Side-chain edits in a nanobody designed against a cytidylyltransferase

The target was 2-C-methyl-D-erythritol 4-phosphate cytidylyltransferase from Amycolatopsis: MTKIAALVISDTEGPDILVRVHGEPLLAHTLRGLFEAGCVDRVVVAASARGLEACSEIVGKIPGARQRCRVLPCGADRAESIRLALDALDSFDAGGAPHDAILVHDAARPFVPPVTVRAVVDAVLRGAEAAAPVLPVTDTVKLVDGEGVVVTTEDRSRLRTVQTPFGFTESVLRDAGERGLDPLADPPATVRTVAGHPHAIRLATPFDLAVAEALLLEERA

The starting nanobody, numbered sequentially like the target, was: EVQLVESGGGLVQAGGSLRLSCAASGFDFIGRFMTWYRQAPGKEREWVAAILNSRSTVYADSVKGRFTISRDNSKNTVYLQMNSLKPEDTAVYYCNVEDNDDDDSAYIYWGQGTQVTVSS

This is the structural model for those sequences.
């Protein structure tokens, strides 16, 4: 039997995951989306200290989430948050069996489709040490130097924007955690790409929230 | 039933030290993050520190380097050692825990709190 966990990370410098879309906090949408994928057994949420109590209350009110989720304070950076979340996962999951994959997901991407989550998990289960959803780059990209002067134009056909969840084998993720490395910024292994999705955007601004509200109304119709 | 009882508060001069205790019962203590919060008069409750085990501790910036959280699993007790106390540390200190073992009970449990007063 496969065993999949997800670490949902809130950035201390990132958007407020307590803001609401369609009357529900972003965190609630994020957790529901992960559970709707049907393959995630356990979730650990690393939340900012300022919102920690509110995040715990949100989890406590989601049907079926109490037994599957733990909430803890995030670290000083994403690497520390991942290490803390892995420790919490160990104590939370009394079964003791190793995980076949562990996802690392940005809490501010609440609308990742279930198919994208499953594609990342599948890539890891089929042998990838790391996998991530990506989208093509559609705008021109320039390389600049340390003075902000344009040096060259990059070939965008070979570039991708990266979304979450990232998927990892447990050993790869735990090694990064023990070394204090951020595996999303500097993946310690070759990353297999899967198709990302336009709805899996990071909701950081009021404009992002307005777009998400409009798209969700269309989907529910 | 989950119960959390804080003790060890009191009046202390600035620069002094106190050690708070939180005795816990009614849940599986091992494997839970135990958390300290504080609430100063007229302010919202703020997070102070949390512990899962000796290598998984987190502190608010305002107390880092001065406060040490620890736990004794044999006594189901969490401690907060507070050194170099400042008047700004004056607050009621609470411990809490999330209990996700039972859908019929509260998810978050709080103690009654213990008063810490730091005089200048």
């Amino acid at each position: 039997m496969t065993k999949i966990a997800a670490l949902v990370i809130s950035d201390t410098e990132g958007p407020d995951i307590l803001v609401r879309v369609h009357g529900e906090p972003l965190l609630a949408h994020t957790l529901r989306g992960l559970f709707e994928a049907g393959c995630v057994d356990r979730v650990v949420v690393a939340a900012s200290a300022r919102g920690l109590e509110a995040c715990s209350e949100i989890v406590g009110k989601i049907p079926g989430a109490r037994q599957r989720c733990r909430v803890l304070p995030c670290g000083a950076d994403r690497a520390e948050s991942i290490r803390l979340a892995l420790d919490a996962l160990d104590s939370f999951d009394a079964g003791g069996a190793p995980h076949d994959a562990i996802l690392v997901h940005d809490a501010a991407r609440p609308f990742v489709p279930p198919v994208t989550v499953r594609a990342v998990v599948d890539a890891v289960l089929r042998g990838a040490e790391a996998a991530a959803p990506v989208l093509p780059v559609t705008d021109t990209v320039k390389l600049v130097d340390g003075e902000g002067v344009v040096v060259t134009t990059e070939d965008r056909s070979r570039l991708r924007t990266v979304q979450t969840p990232f998927g990892f084998t447990e050993s790869v993720l735990r090694d990064a955690g023990e070394r204090g490395l951020d595996p999303l910024a500097d993946p310690p292994a070759t990353v297999r790409t899967v198709a990302g999705h336009p709805h899996a955007i990071r909701l950081a601004t009021p404009f992002d929230l307005a777009v998400a509200e409009a798209l969700l109304l269309e989907e529910r119709a | 039933e989950v119960q959390l009882v804080e003790s060890g508060g009191g009046l202390v001069q600035a620069g002094g030290s106190l050690r708070l205790s939180c005795a816990a019962s009614g849940f599986d203590f091992i494997g839970r993050f135990m958390t300290w919060y504080r609430q100063a008069p007229g302010k919202e409750r703020e997070w102070v520190a949390a512990i899962l085990n000796s290598r998984s501790t987190v502190y608010a910036d305002s107390v880092k380097g001065r406060f040490t959280i620890s736990r004794d699993n044999s006594k189901n007790t969490v401690y907060l050692q507070m050194n170099s106390l400042k008047p700004e540390d004056t607050a009621v200190y609470y411990c809490n825990v999330e209990d996700n073992d039972d859908d019929d009970s509260a998810y978050i449990y709080w103690g009654q709190g213990t008063q810490v007063t730091v005089s200048s």

Every structure and every statement about binding here came from computational prediction, not measurement.

The first variant combined L52K in CDR2 with N100W in CDR3. The binder's L52 had rested against target D87, A88 and S91, while N100 lay on target R66 and hydrogen-bonded to the backbone of R66 and C69. Predicted affinity was far lower, and no reliable binding pose emerged. A charged lysine may have suited the leucine's site poorly, or tryptophan may have been too bulky for the asparagine's.

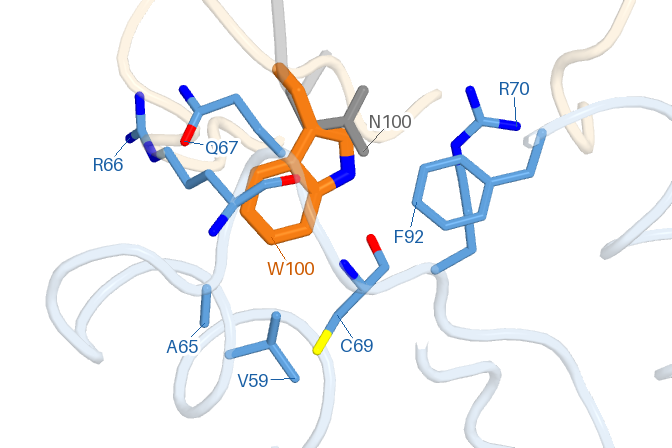
N100W, with the variant laid onto the earlier design's pose near target R66, Q67 and C69; the old side chain is gray, the new one orange and target residues blue. Here and below, any dashes link polar atoms that lie close in one sampled model; the discussion ignores those that don't recur across predictions.

E98Q, in CDR3, changed a glutamate that packed against and hydrogen-bonded to target S56. The modelled interaction got stronger, and this became the best design so far. Glutamine kept the bond to S56, packed on target V71 and hydrogen-bonded to its backbone. Elsewhere, binder Y37 met target E53, W47 met target L52, and Y107 bonded to the backbone of target C69. An amide can donate hydrogen bonds as well as accept them, and probably suited the edge of the target's strand better than a carboxylate.

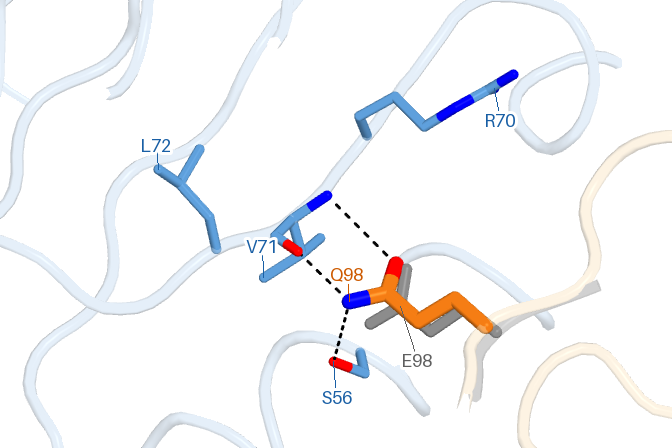
E98Q beside target S56 and V71.

Q98I and D103T came next, replacing that glutamine and a CDR3 aspartate that bonded to target Q67 and, through its backbone, to R66. The variant scored far below the best design so far. Isoleucine packed on target L52 but made neither of the glutamine's hydrogen bonds, and threonine only grazed R66. The contacts just gained by binder Y37, W47 and Y107 also disappeared. Lost polar anchoring was a likely cause, at either position or both.

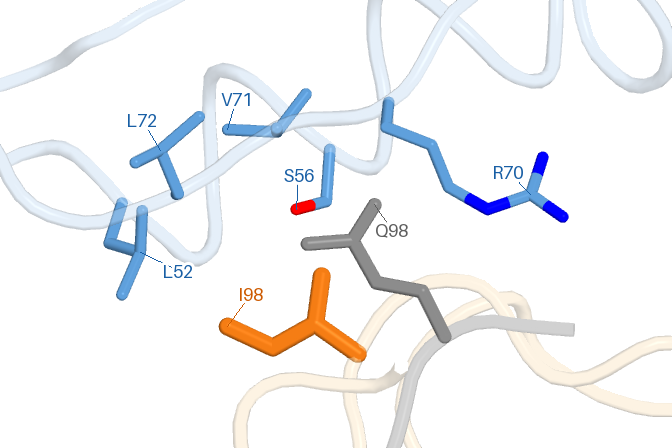
Q98I among target L52, S56 and V71.

D104F and S105K altered two CDR3 neighbors. D104 had hardly touched target R66, whereas the backbone of S105 hydrogen-bonded to it. Predicted affinity decreased. The backbone bond now came from F104, and K105 made little contact. Trading a negative charge for a positive one near an arginine may have been unfavorable.

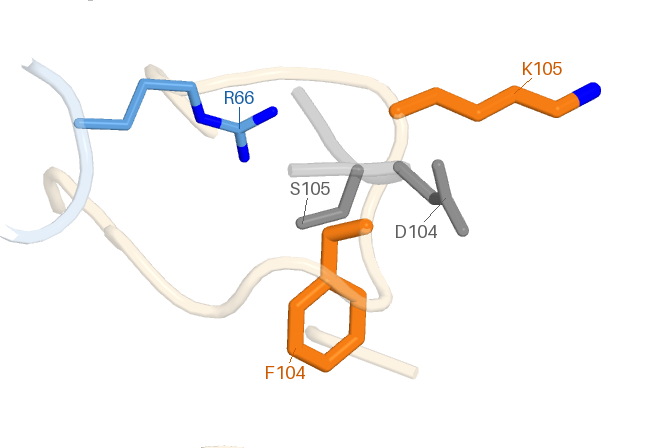
D104F and S105K near target R66.

D104S changed the same lightly engaged aspartate on its own. Predicted affinity was about the same, and the edit was not kept. Serine gained a backbone hydrogen bond to target R66 with no evident benefit. The charge at 104 thus seemed dispensable, which pointed to the lysine or the bulky phenylalanine as the previous variant's problem.

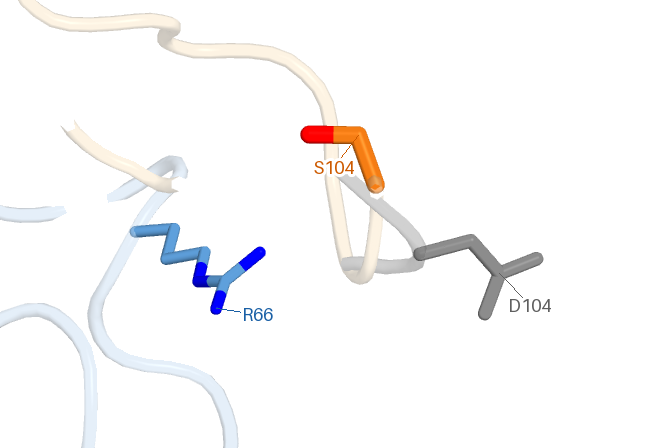
D104S near target R66.

D103R and A106R put two arginines into CDR3, in place of the aspartate bonded to target R66 and Q67 and an alanine that just brushed R66. This variant was expected to be a weaker binder. R106 formed a backbone hydrogen bond to R66, but R103 had no lasting contact. Losing the aspartate's bonds and adding positive charge near a target arginine could both have contributed.

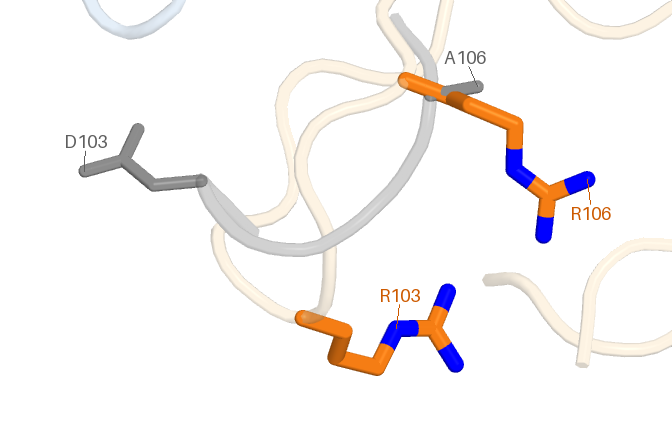
D103R and A106R, with the old binder laid onto the new pose and no target residue close enough to be drawn.

D103Q and D104Q replaced both the bonded aspartate and its loosely engaged neighbor with neutral amides. The modelled interaction got weaker. Q103 held no steady contact, and Q104 remained at the fringe of target R66. Since position 104 had already tolerated losing its charge, the change at 103 was the likelier cause.

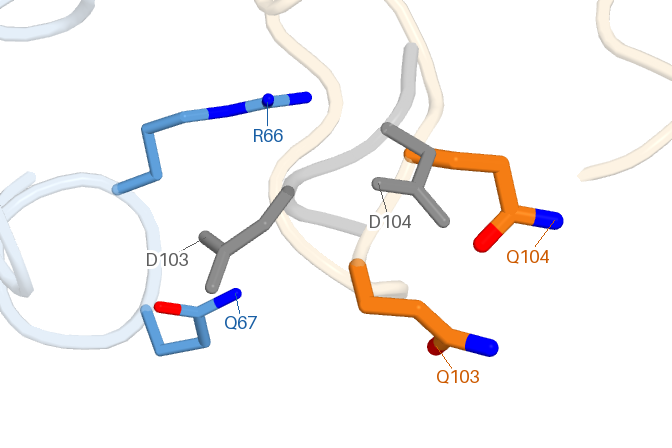
D103Q and D104Q near target R66 and Q67.

Y107W and I108L lay farther along CDR3. The tyrosine had covered target S56, V59, G60 and R66 and bonded to the backbone of C69, and the isoleucine had rested on target S56 and E57. Predicted affinity increased, and both edits were carried forward. Tryptophan still covered S56, G60 and R66 but now hydrogen-bonded to the backbone of S56, while leucine kept the isoleucine's partners. Binder R55 lost a backbone bond to target R83. The broad indole may have fitted well over the helix surface left open by G60, though its effect was not separated from the leucine's.

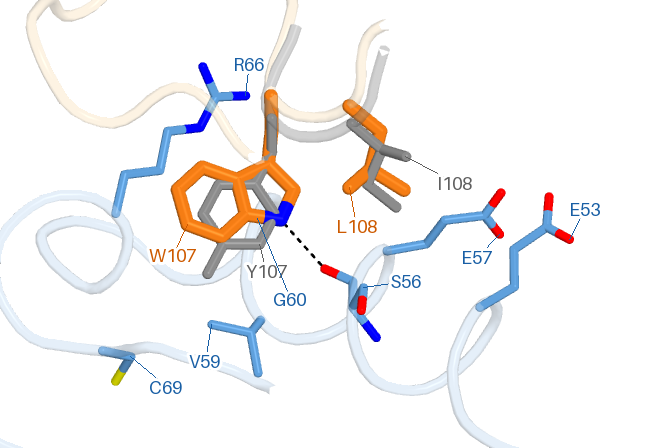
Y107W and I108L beside target S56, E57, G60 and R66.

N53L in CDR2 was paired with S105Y. N53 had no consistent target contact, and S105 bonded to target R66 through its backbone. The pair scored below the best design so far. Leucine reached target D90 and S91, binder L52 added packing on target L84, and tyrosine preserved the backbone bond. These contacts did not explain the decline, although placing a hydrophobic group against an aspartate may have carried a cost.

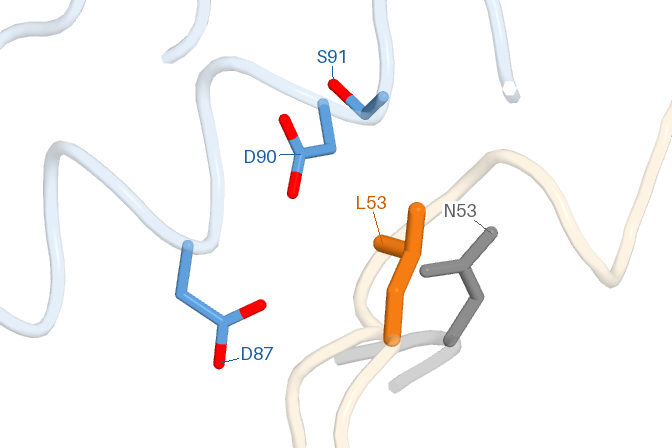
N53L near target D87, D90 and S91.

G31R in CDR1 was tried with D103E. In the best design so far, G31 only skimmed target S91, and D103 had by now only marginal contact with R66. Predicted affinity was higher, and both edits were kept. R31 bonded to the backbone of target F92, despite lying near the like charge of R70. E103 bonded to the backbone of target G64 and, through its own backbone, to R66. Binder F33 gained packing on target V71, while D104 lost a backbone bond to R66. Glutamate's extra reach, with the negative charge preserved, may have helped.

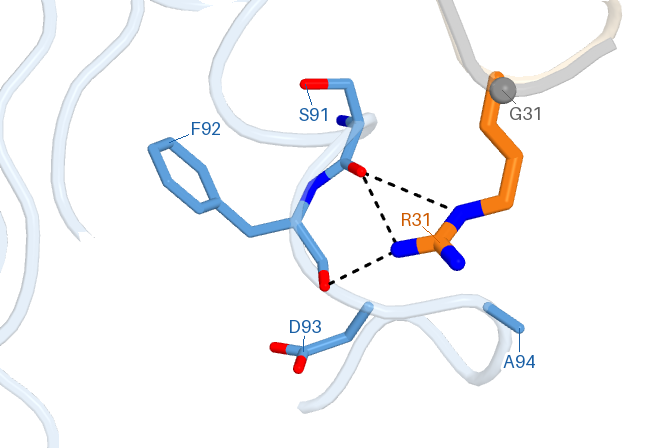
G31R near target S91, F92 and A94.

N53A and N100D followed. N53 now packed on target S91, and N100 lay against target R66 and bonded to its backbone. The result was expected to be a stronger binder and became the best design so far. Alanine made little contact, aspartate packed on R66 and Q67 without the backbone bond, and binder R31 lost its bond to target F92. The contacts offered no clear explanation, but a negative charge near target R66 and R70 was plausibly favorable.

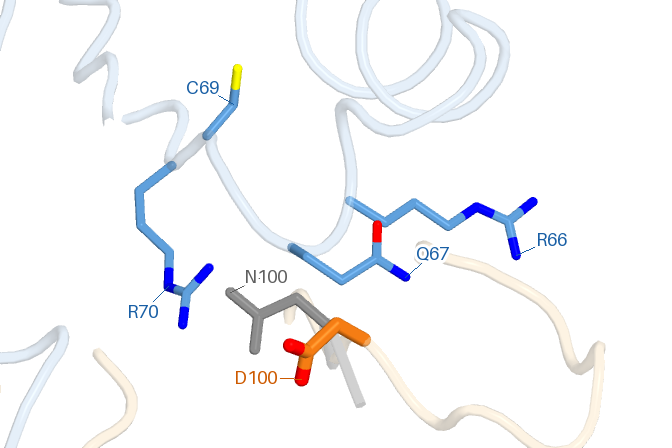
N100D among target R66, Q67 and R70.

L52Y and Q98F introduced two aromatic rings. Binder L52 had been packed against target L72, D87 and A88, and Q98 had bonded to target S56 and the backbone of V71. Predicted affinity decreased sharply, and the complex could not be modelled with confidence. Either ring may have crowded its site, and phenylalanine could not supply the glutamine's hydrogen bonds.

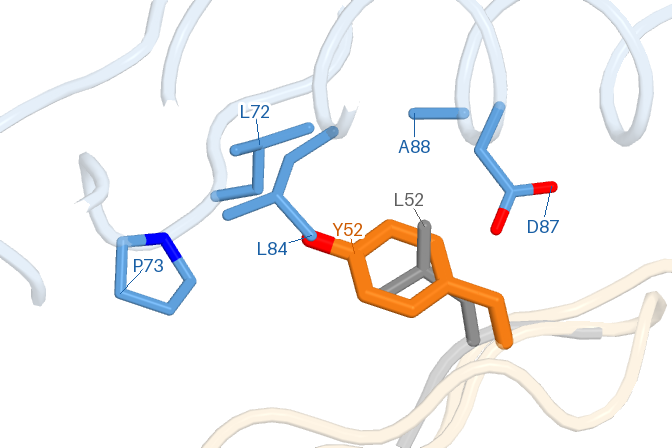
L52Y near target L72, D87 and A88.

R31G restored the original glycine in place of an arginine that now rested on target A94. The variant scored about level with the best design so far, and R31 was retained. Glycine scarcely reached target S91, and binder F33 lost its packing on target R70. The arginine seemed to contribute little here, hinting that D103E had mattered more in their joint gain.

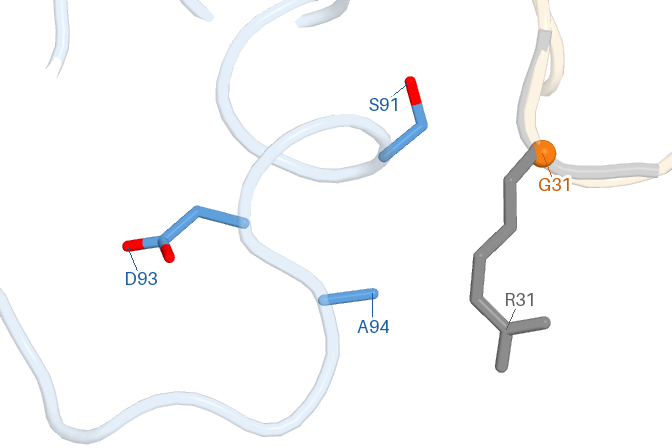
R31G near target S91, D93 and A94.

Q98E and W107E placed acids at two CDR3 positions. Q98 had bonded to target S56 and V71, while W107 covered target G60 and R66 and bonded to the backbone of S56. The modelled interaction got much weaker, with no dependable pose. Q98E undid an earlier gain, but the starting design had docked with that glutamate, so losing the aromatic ring at 107 probably added to the damage.

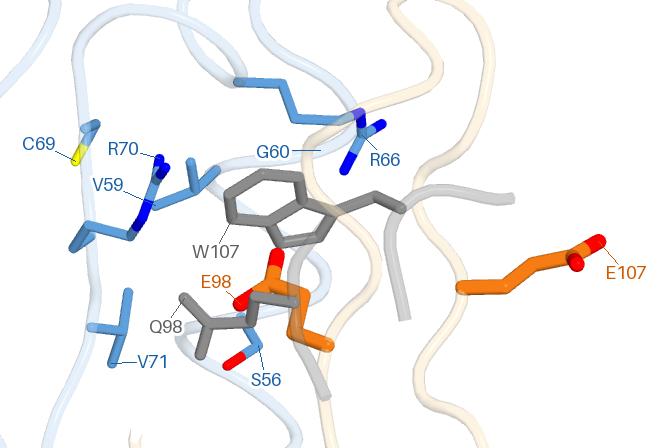
W107E and Q98E near target S56, G60, R66 and V71.

R32Y and W107Y changed a CDR1 arginine lying close to the like charge of target R70, and the tryptophan over target G60 and R66. Predicted affinity was lower. Y32 made little contact with R70, and Y107 regained its earlier contacts, including V59 and the backbone of C69. Binder D100 formed a salt bridge with R70, while F33 lost its packing there. The decline despite apparently better charge pairing was consistent with a preference for tryptophan at 107, though R32Y could also have been responsible.

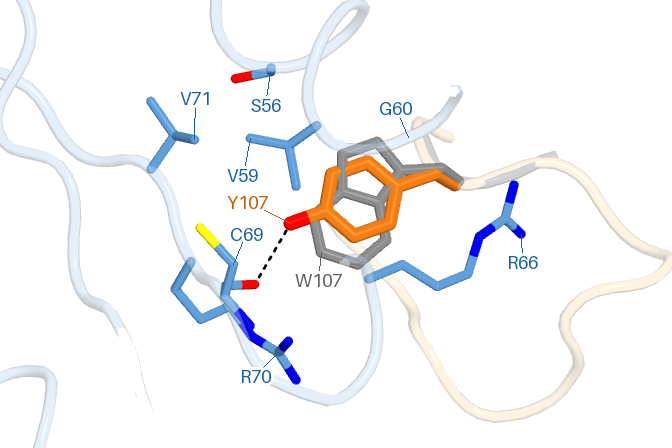
W107Y near target S56, V59, G60, R66 and C69.

The best design overall carried G31R, N53A, E98Q, N100D, D103E, Y107W and I108L. It had a confidently modelled interface and a predicted affinity far higher than the starting design's.

Its sequence was: EVQLVESGGGLVQAGGSLRLSCAASGFDFIRRFMTWYRQAPGKEREWVAAILASRSTVYADSVKGRFTISRDNSKNTVYLQMNSLKPEDTAVYYCNVQDDDDEDSAWLYWGQGTQVTVSS

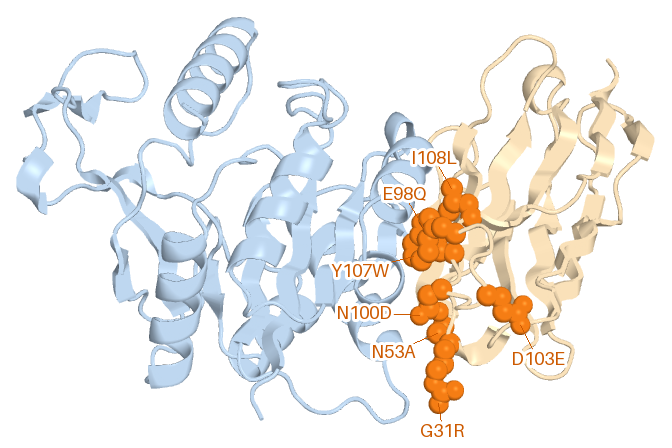
The whole final complex, with the target pale blue, the binder pale orange and the side chains that differ from the start shown as orange spheres.

Against this target, the predictions favored glutamine at binder position 98, linking the target's helix at S56 to its strand at V71; this was the only gain traced to a single edit. They also favored tryptophan at 107 over target G60 and R66, an aliphatic residue at 108 against target S56 and E57, and acids at 100 and 103 near R66, although these preferences came from paired edits. Leucine at binder 52, against target L72, D87 and A88, and serine at 105, with its backbone bond to R66, were best left alone.

Unedited residues supplied the rest of the modelled interface. Binder F33 lay along the target strand from R70 to L72, W47 and A50 met target P73, and V58 met target L84. Binder Y37, R45 and W110 gathered around target E53, with R45 forming a salt bridge, and binder S54 and S56 hydrogen-bonded to target D87. Position 31 tolerated glycine and 104 tolerated serine. The predictions argued against variants that put charge or bulk at 52, a hydrophobic or acidic residue at 98, an acid in place of the ring at 107, or added positive charge in the CDR3 loop facing target R66.